A hydrophobic patch bordered by charges poses a double problem for a binder: it has to cover the greasy surface without stranding the acidic and basic groups nearby. The site considered here, on a ubiquitin-like domain-containing protein from a marine sediment metagenome, spreads that mixture across a helix, a strand and neighboring loops.

Target sequence: MAGQPMKVTVDSNMSIYGVFQPPIDIELQEPENTLRGLLKGLSDLCKSVDFISRGEIGSDIQKVLVNDEESYSLDNALHDGDKVTVVVEMAPLGGG

Starting antibody Fv: VH: QVQLQQSGAELVKPGASVKLSCKASGYSSFKAGAYWVKQRPGQGLEWIGEIITLLNSINFNEKFKSKATLTVDKSSSTAYMQLSSLTSEDSAVYYCTRGGSLDYWGQGTLVTVSA VL: DIQMTQSPASLSVSVGETVTITCRASENIYNALAWYQQKQGKSPQLLVYAASKLEDGVPSRFSGSGSGTQYSLKINSLQSEDFGSYYCQHEYNRPWTFGGGTKLEIK

The predicted pose of the binder on its target:
């Protein structure tokens, strides 16, 4: 009840078979209802991709879109129904 | 600096249930998931299952699906595993872990089932 | 379910030697493979993830390699602190499964 659960739709060229198959709805709650919170959750889910580090978007991320517009606003609130696209650099996957 | 602190050893009788806890601290939370692993004395590792709160899903190794129940209390960053209908085959150390590639492990909780 | 076949089951070696432990998956796991070290009486610790990426703090004498169904962990110039058990594990799909383990004993 307290924390208002909200859902964002996350799309990506990255997947984890059987677990994370974009596009997928992801639940976020305050204060993690931000792009920073989403990227930290993805980092915890998938260690091999650098989604966010040292307070900045990670080196494995080619671009991020919020509602089809590139965004670097890590701490602005995301809202229920927002669409987030995370494009991962393919070269770092599996091979470093 | 993720730290996972598990509850203390349990000595229980056959047929009973036990609820094990795993508290995450530091910068850690169970946002991406809490994972559980079993190790019987002198034996290898078995994946029991996971609760992935980011995806609102729970997955089990079929072997443990009727044995284990997984929950997470997000407000206290504590994961729980309840083991039911205990038998001697359930005597083991149970580990909780965090994250993909199981990069952080608790210290383990010894469960001994003895008549 | 994907089965992980790990070899050798045990190995007795001297400090300074080089060791290779292998792990075969019953089907392609696309480099979704981790290696763990477990010292006696302790929790497992991650050494390698994504087949070849070294976890922070792990000595560079450890290295992982492989692709498809065949993977290896190599330990160059063994140190006395390297004894213990080693496990591979796939993370490609569910259920996750571990290899049977390799017990590394230092002479």
């Amino acid at each position: 009840m307290a924390g208002q659960p909200m859902k964002v739709t996350v799309d990506s060229n990255m997947s984890i078979y059987g677990v994370f198959q974009p596009p997928i709805d992801i639940e976020l709650q305050e204060p993690e209802n931000t792009l920073r919170g989403l990227l930290k959750g993805l980092s915890d889910l998938c260690k091999s991709v650098d989604f966010i580090s040292r307070g900045e978007i990670g080196s494995d991320i080619q671009k991020v879109l919020v509602n089809d517009e590139e965004s670097y606003s890590l701490d602005n609130a995301l809202h229920d129904g927002d669409k987030v696209t995370v494009v991962v650099e393919m070269a770092p996957l599996g091979g470093g | 600096q993720v730290q996972l602190q598990q509850s203390g050893a349990e000595l229980v009788k056959p047929g009973a249930s036990v609820k094990l806890s795993c508290k995450a601290s530091g910068y850690s939370s169970f946002k991406a998931g809490a994972y559980w692993v079993k190790q019987r004395p002198g034996q290898g590792l078995e994946w029991i299952g996971e609760i992935i709160t980011l995806l609102n899903s729970i997955n089990f190794n079929e072997k443990f699906k009727s044995k284990a129940t997984l929950t997470v209390d997000k407000s206290s960053s504590t994961a729980y595993m309840q083991l039911s209908s205990l038998t001697s085959e359930d005597s083991a150390v149970y580990y909780c872990t965090r994250g993909g590639s199981l990069d952080y492990w608790g210290q383990g909780t010894l469960v001994t089932v003895s008549a | 379910d994907i089965q992980m076949t790990q070899s050798p089951a045990s190995l007795s070696v001297s400090v300074g030697e080089t060791v290779t432990i292998t792990c075969r998956a019953s089907e392609n796991i696309y480099n979704a493979l981790a290696w763990y070290q477990q010292k006696q009486g302790k929790s497992p610790q991650l050494l390698v993830y994504a087949a070849s990426k070294l976890e922070d703090g792990v000595p560079s004498r450890f290295s992982g390699s492989g692709s498809g169904t065949q993977y290896s962990l190599k330990i160059n110039s063994l140190q006395s602190e390297d004894f213990g058990s080693y496990y591979c594990q796939h993370e490609y799909n569910r259920p996750w499964t571990f290899g049977g383990g390799t017990k590394l004993e230092i002479k």

Every structure and outcome here is a computed prediction, and nothing has been measured. HC and LC mark the binder's heavy and light chains, each numbered sequentially, and residues without a chain label belong to the target. Each variant is built on and compared with the baseline, the best design so far.

## Variant 1: Conservative swaps

What comes of HC E to D at position 50, HC L to I at position 55 and LC Y to F at position 92? HC E50 has no steady target contact, HC L55 rests against V19 and L45, and LC Y92 meets Y17.

Result: The set is computed to be unfavorable. No reliable pose emerges, so contacts cannot explain the loss.

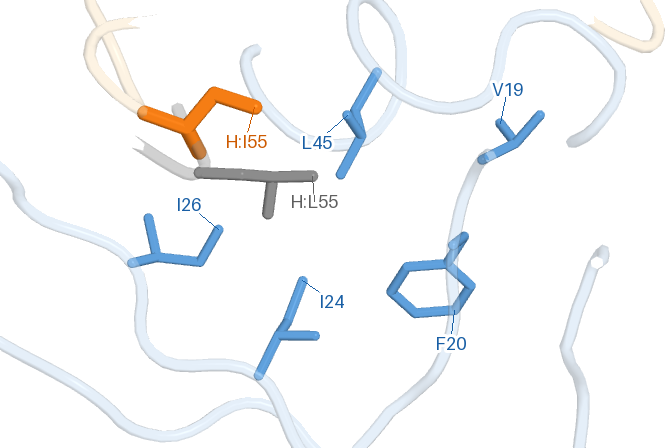
HC L to I at position 55, old side chain gray and new orange, with target V19, I26 and L45 in blue. These views use one predicted model apiece and draw its polar contacts as dashes; the discussion ignores those that don't recur across predictions.

## Variant 2: Ring to amide

HC F30 has no consistent partner on the target. What happens with HC F to N at position 30?

Result: This substitution alone is computed to be strongly unfavorable, and the pose becomes uncertain. The ring may help shape its loop.

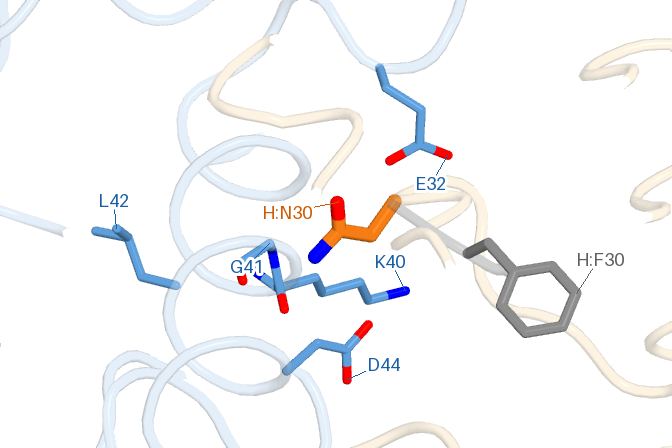
HC F to N at position 30, overlaid on the earlier pose near target E32, K40 and D44.

## Variant 3: Larger side chains

How do HC G to Y at position 100, LC A to N at position 50 and LC K to R at position 53 fare? HC G100 hydrogen-bonds to D44, backbone to backbone. LC A50 grazes S48, whose backbone accepts a hydrogen bond from LC K53.

Result: Together they are computed to be highly unfavorable, with no dependable pose. Crowding by tyrosine is plausible, but no substitution is isolated.

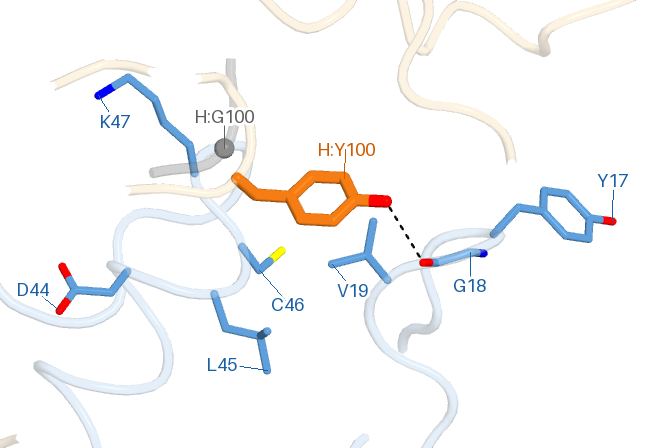
HC G to Y at position 100, with target D44, L45 and K47.

## Variant 4: Redistributing rings

HC I52 touches L45, HC G100 bonds to the D44 backbone, and LC Y49 lies against K47 and S48. What follows from HC I to F at position 52, HC G to H at position 100 and LC Y to M at position 49?

Result: The variant is computed to be strongly unfavorable. Its placement is unresolved, and so is the cause.

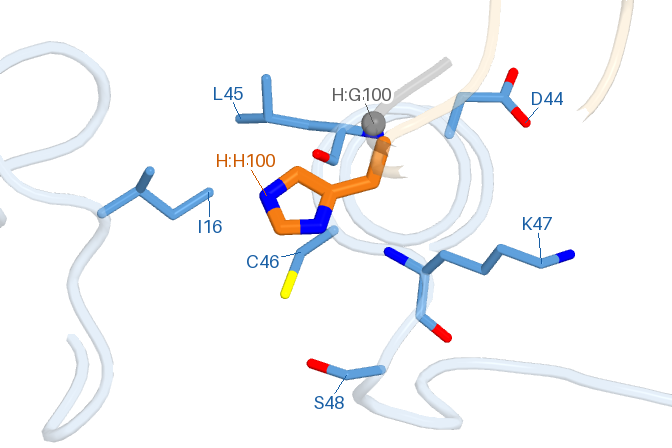
HC G to H at position 100, overlaid on the earlier pose beside target D44, L45 and K47.

## Variant 5: Around target K47

What about HC G to A at position 99, HC D to T at position 103 and LC Y to V at position 49? HC G99 brushes D44, HC D103 forms a salt bridge with K47, and LC Y49 contacts K47 and S48.

Result: The combination is computed to be very unfavorable and yields no trustworthy pose. Changing both an acid and a ring beside K47 may leave that lysine poorly accommodated.

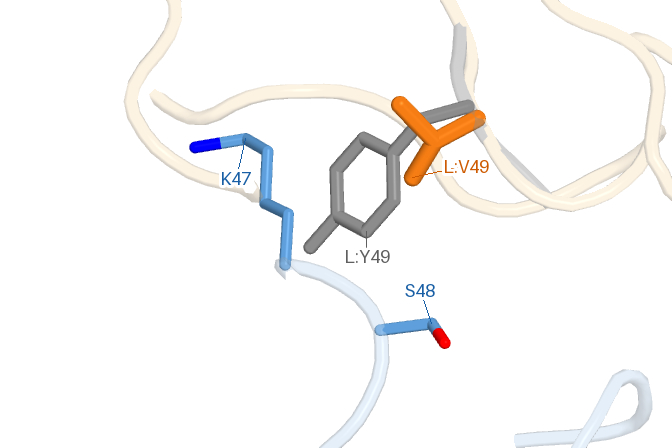
LC Y to V at position 49, overlaid on the earlier pose with target K47 and S48.

## Variant 6: Polar additions

Neither HC F30 nor HC N56 steadily touches the target. What does HC F to N at position 30 do alongside HC N to R at position 56?

Result: The pair is computed to be strongly unfavorable, with an uncertain pose. Losing HC F30 could suffice, given variant 2.

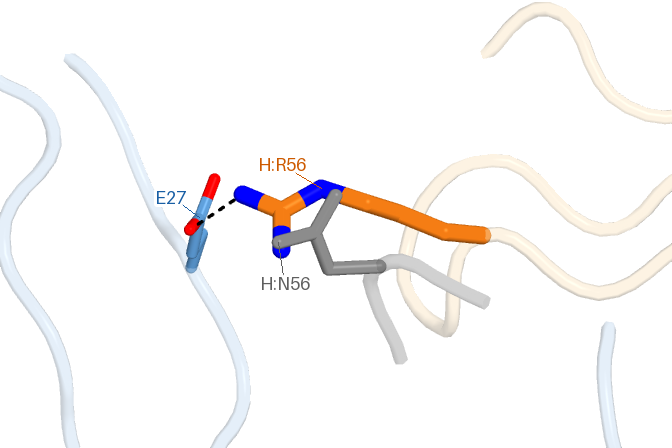
HC N to R at position 56, with target E27.

## Variant 7: Hydrophobic bulk

HC L54 sits against I26 and G41, while HC G99 skims D44. How does the site take HC L to F at position 54 with HC G to L at position 99?

Result: These changes are computed to be highly unfavorable. Without a reliable pose, neither can be singled out, and the starting design remains the baseline.

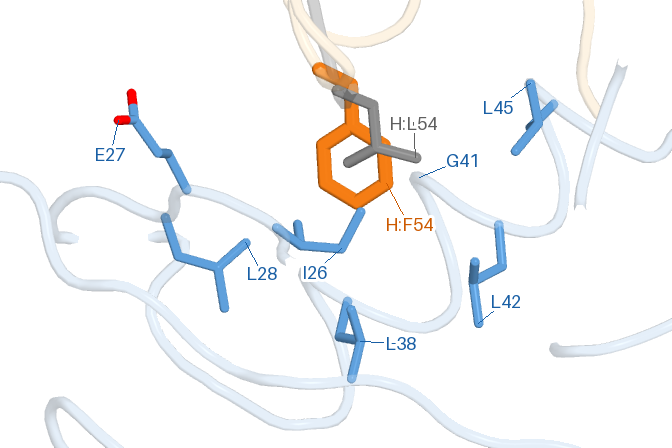
HC L to F at position 54, with target I26, L28, G41 and L45.

## Variant 8: Positive charges

HC K31 forms a salt bridge with E32, as HC R98 does with D44. What is the effect of HC K to R at position 31 plus HC R to F at position 98?

Result: The pair is computed to be favorable, and both substitutions enter the baseline. HC R31 bridges to E32 and D44 and lies along K40 and G41, while HC F98 has no steady contact in this model. Arginine's broad charged group appears to take over the pairing with D44, though either substitution could supply the gain.

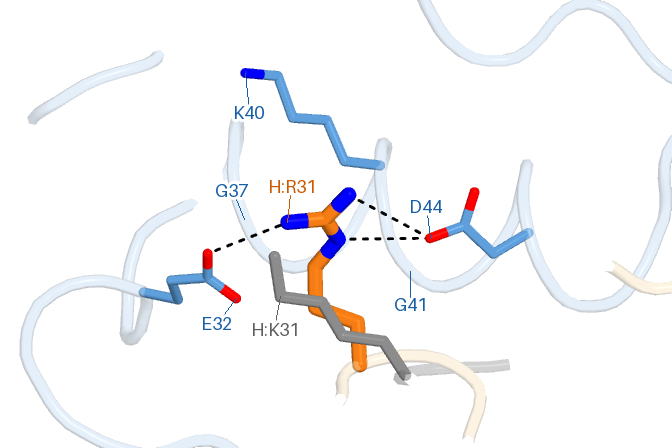
HC K to R at position 31, with target E32, K40, G41 and D44.

## Variant 9: Tyrosine replacements

In this baseline, HC Y27 hydrogen-bonds to D44, LC Y49 touches K47 and LC Y92 touches Y17. Where do HC Y to N at position 27 and LC Y to W at positions 49 and 92 lead?

Result: The outcome is computed to be strongly unfavorable, with no settled pose. A lost hydrogen bond or oversized rings could be responsible.

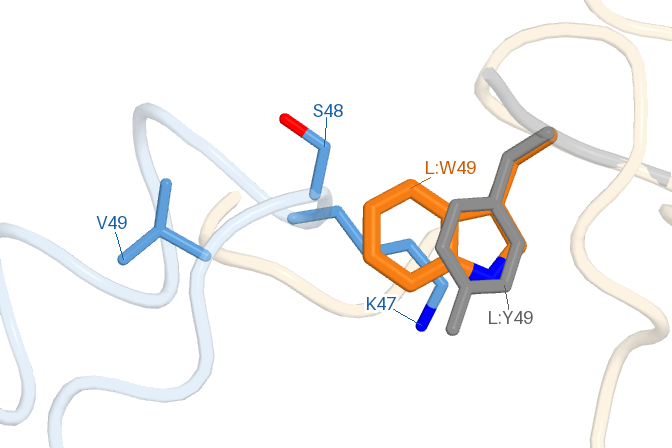
LC Y to W at position 49, overlaid on the earlier pose near target K47 and S48.

## Variant 10: Asparagine and isoleucine

How do HC R to N at position 31 and LC Y to I at position 92 compare? HC R31 pairs with E32 and D44, and LC Y92 leans on Y17.

Result: They are computed to be very unfavorable, and the pose is unclear. Giving up salt bridges without compensation may contribute.

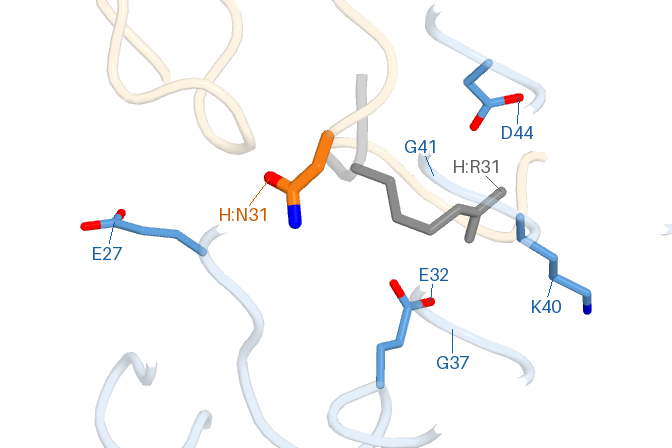
HC R to N at position 31, overlaid on the earlier pose with target E32 and D44.

## Variant 11: A hydroxyl and an acid

HC S28 hydrogen-bonds to E32, and HC D103 pairs with K47. What happens after HC S to G at position 28 and HC D to Q at position 103?

Result: The change is computed to be roughly neutral, so the baseline stands. HC G28 loses its contact, and HC Q103 touches K47 without a salt bridge. Those polar bonds may add little, perhaps because water competes for them.

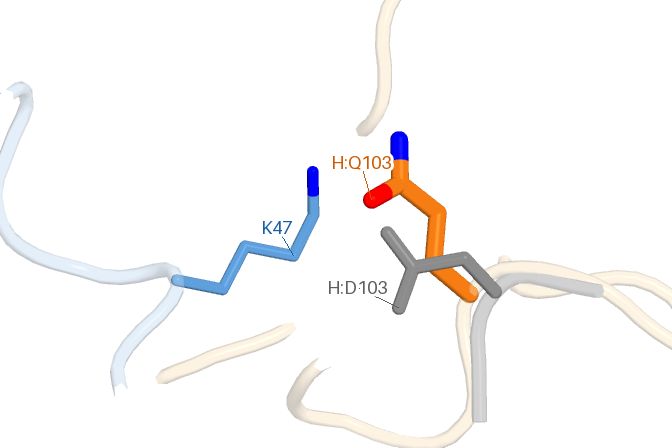
HC D to Q at position 103, with target K47.

## Variant 12: A methyl and an amide

What do HC G to A at position 100 and LC Y to Q at position 92 bring? The glycine bonds to the D44 backbone, and the tyrosine contacts Y17.

Result: Computed to be about neutral, the pair is not kept. HC A100 retains the backbone bond and adds contact with L45, C46 and K47. LC Q92 still meets Y17, but LC R94 loses its hydrogen bond to the G18 backbone, so gains and losses may cancel.

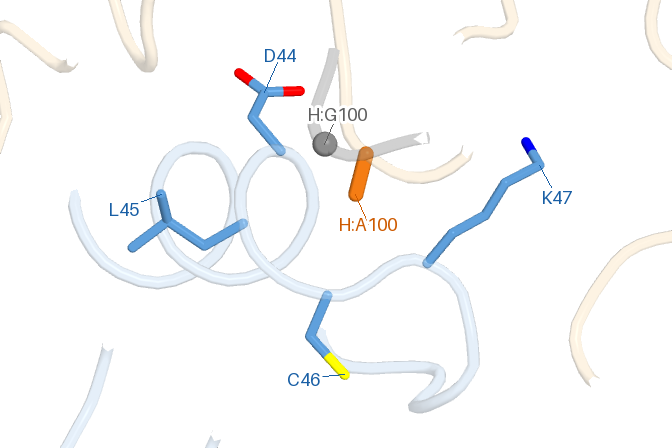
HC G to A at position 100, with target D44, L45, C46 and K47.

## Variant 13: Ring to glycine

LC Y92 rests on Y17. What does removing its side chain, LC Y to G at position 92, do?

Result: This substitution is computed to be strongly favorable and joins the baseline. LC G92 only grazes Y17 and G18, but LC A32 and LC N93 now press against Y17, and HC A32 reaches L45. Less bulk or a more flexible backbone probably lets these residues settle closer.

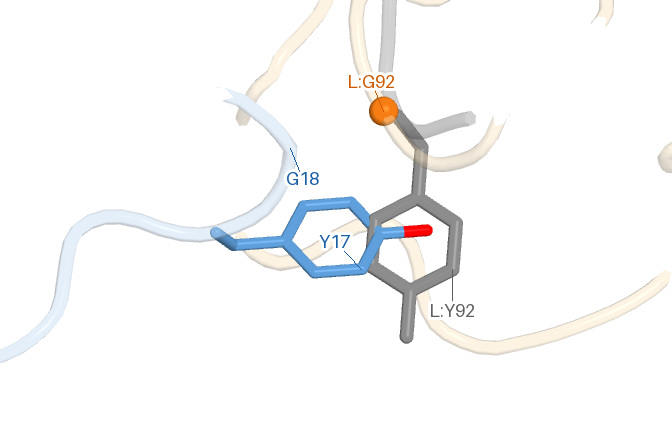
LC Y to G at position 92, with target Y17 and G18.

## Variant 14: Arginine replacements

HC R31 bridges E32 and D44, while LC R94 hydrogen-bonds to the G18 backbone. What comes of HC R to T at position 31 with LC R to F at position 94?

Result: The variant is computed to be highly unfavorable. HC T31 merely brushes G41 and D44, LC F94 finds no steady partner, and HC A32 leaves L45. The likely cost is losing polar bonds with nothing in exchange.

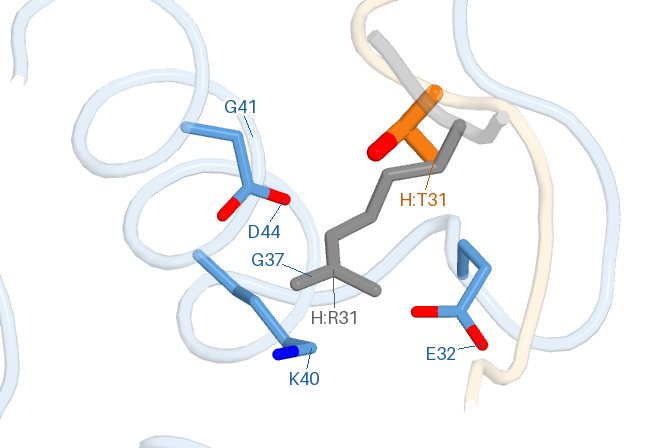
HC R to T at position 31, with target E32, G41 and D44.

## Variant 15: Leucines and aromatics

How do HC R to L at position 31, HC L to F at position 54 and HC L to Y at position 55 fare? HC R31 pairs with E32 and D44. HC L54 touches I26, G41 and L45 and shares a backbone hydrogen bond with E27, while HC L55 touches L45.

Result: The trio is computed to be favorable and becomes the baseline. HC F54 keeps the leucine's contacts and adds L28 and L38. HC Y55 covers V19, I24, I26 and L45 and hydrogen-bonds to the V19 backbone. HC L31 has no steady contact, and HC A32 and HC F98 no longer lie against D44, but HC Y27 regains its bond to that acid and HC F30 meets E32 and G37.

Broader hydrophobic coverage plausibly outweighs the lost salt bridges, though no substitution is isolated. HC F54 also appears in variant 7, suggesting that the trouble there lies with HC L99 or the different background.

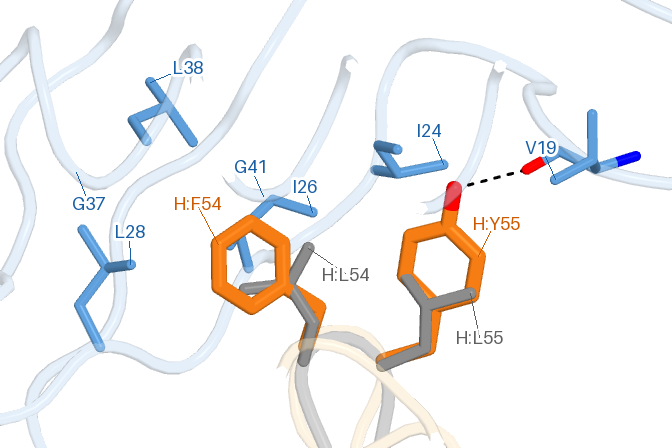
HC L to F at position 54 and HC L to Y at position 55, with target V19, I24, I26, L28 and L38.

## What the predictions favor

Variant 15 is the best design overall, computed to be far more favorable than the start. It carries HC L31, HC F54, HC Y55, HC F98 and LC G92.

Final sequence: VH: QVQLQQSGAELVKPGASVKLSCKASGYSSFLAGAYWVKQRPGQGLEWIGEIITFYNSINFNEKFKSKATLTVDKSSSTAYMQLSSLTSEDSAVYYCTFGGSLDYWGQGTLVTVSA VL: DIQMTQSPASLSVSVGETVTITCRASENIYNALAWYQQKQGKSPQLLVYAASKLEDGVPSRFSGSGSGTQYSLKINSLQSEDFGSYYCQHEGNRPWTFGGGTKLEIK

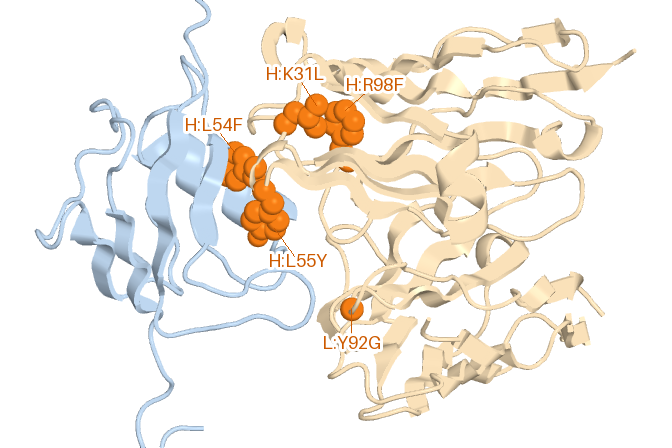
The final complex, with the target pale blue, the binder pale orange and side chains that differ from the start as orange spheres.

The predictions favor aromatic side chains at HC positions 54 and 55, introduced together with HC L31, over the hydrophobic surface of V19, I24, I26, L28, L38 and L45. Near Y17 they favor glycine at LC position 92, the only gain traced to a single substitution, with neighboring residues supplying the contact and LC R94 bonding to G18.

At the charged border, the favored arrangement has HC Y27 and a small residue at HC position 100 hydrogen-bonding to D44. LC Y49, LC E55 and HC D103 surround K47, although the charge on HC D103 appears dispensable.

The predictions argue against replacing HC F30 with asparagine, or shedding salt bridges at HC position 31 without gaining contacts elsewhere. Bulky residues at HC position 100 and replacements for HC G99 or LC Y49 also look risky, though that evidence comes only from combined substitutions.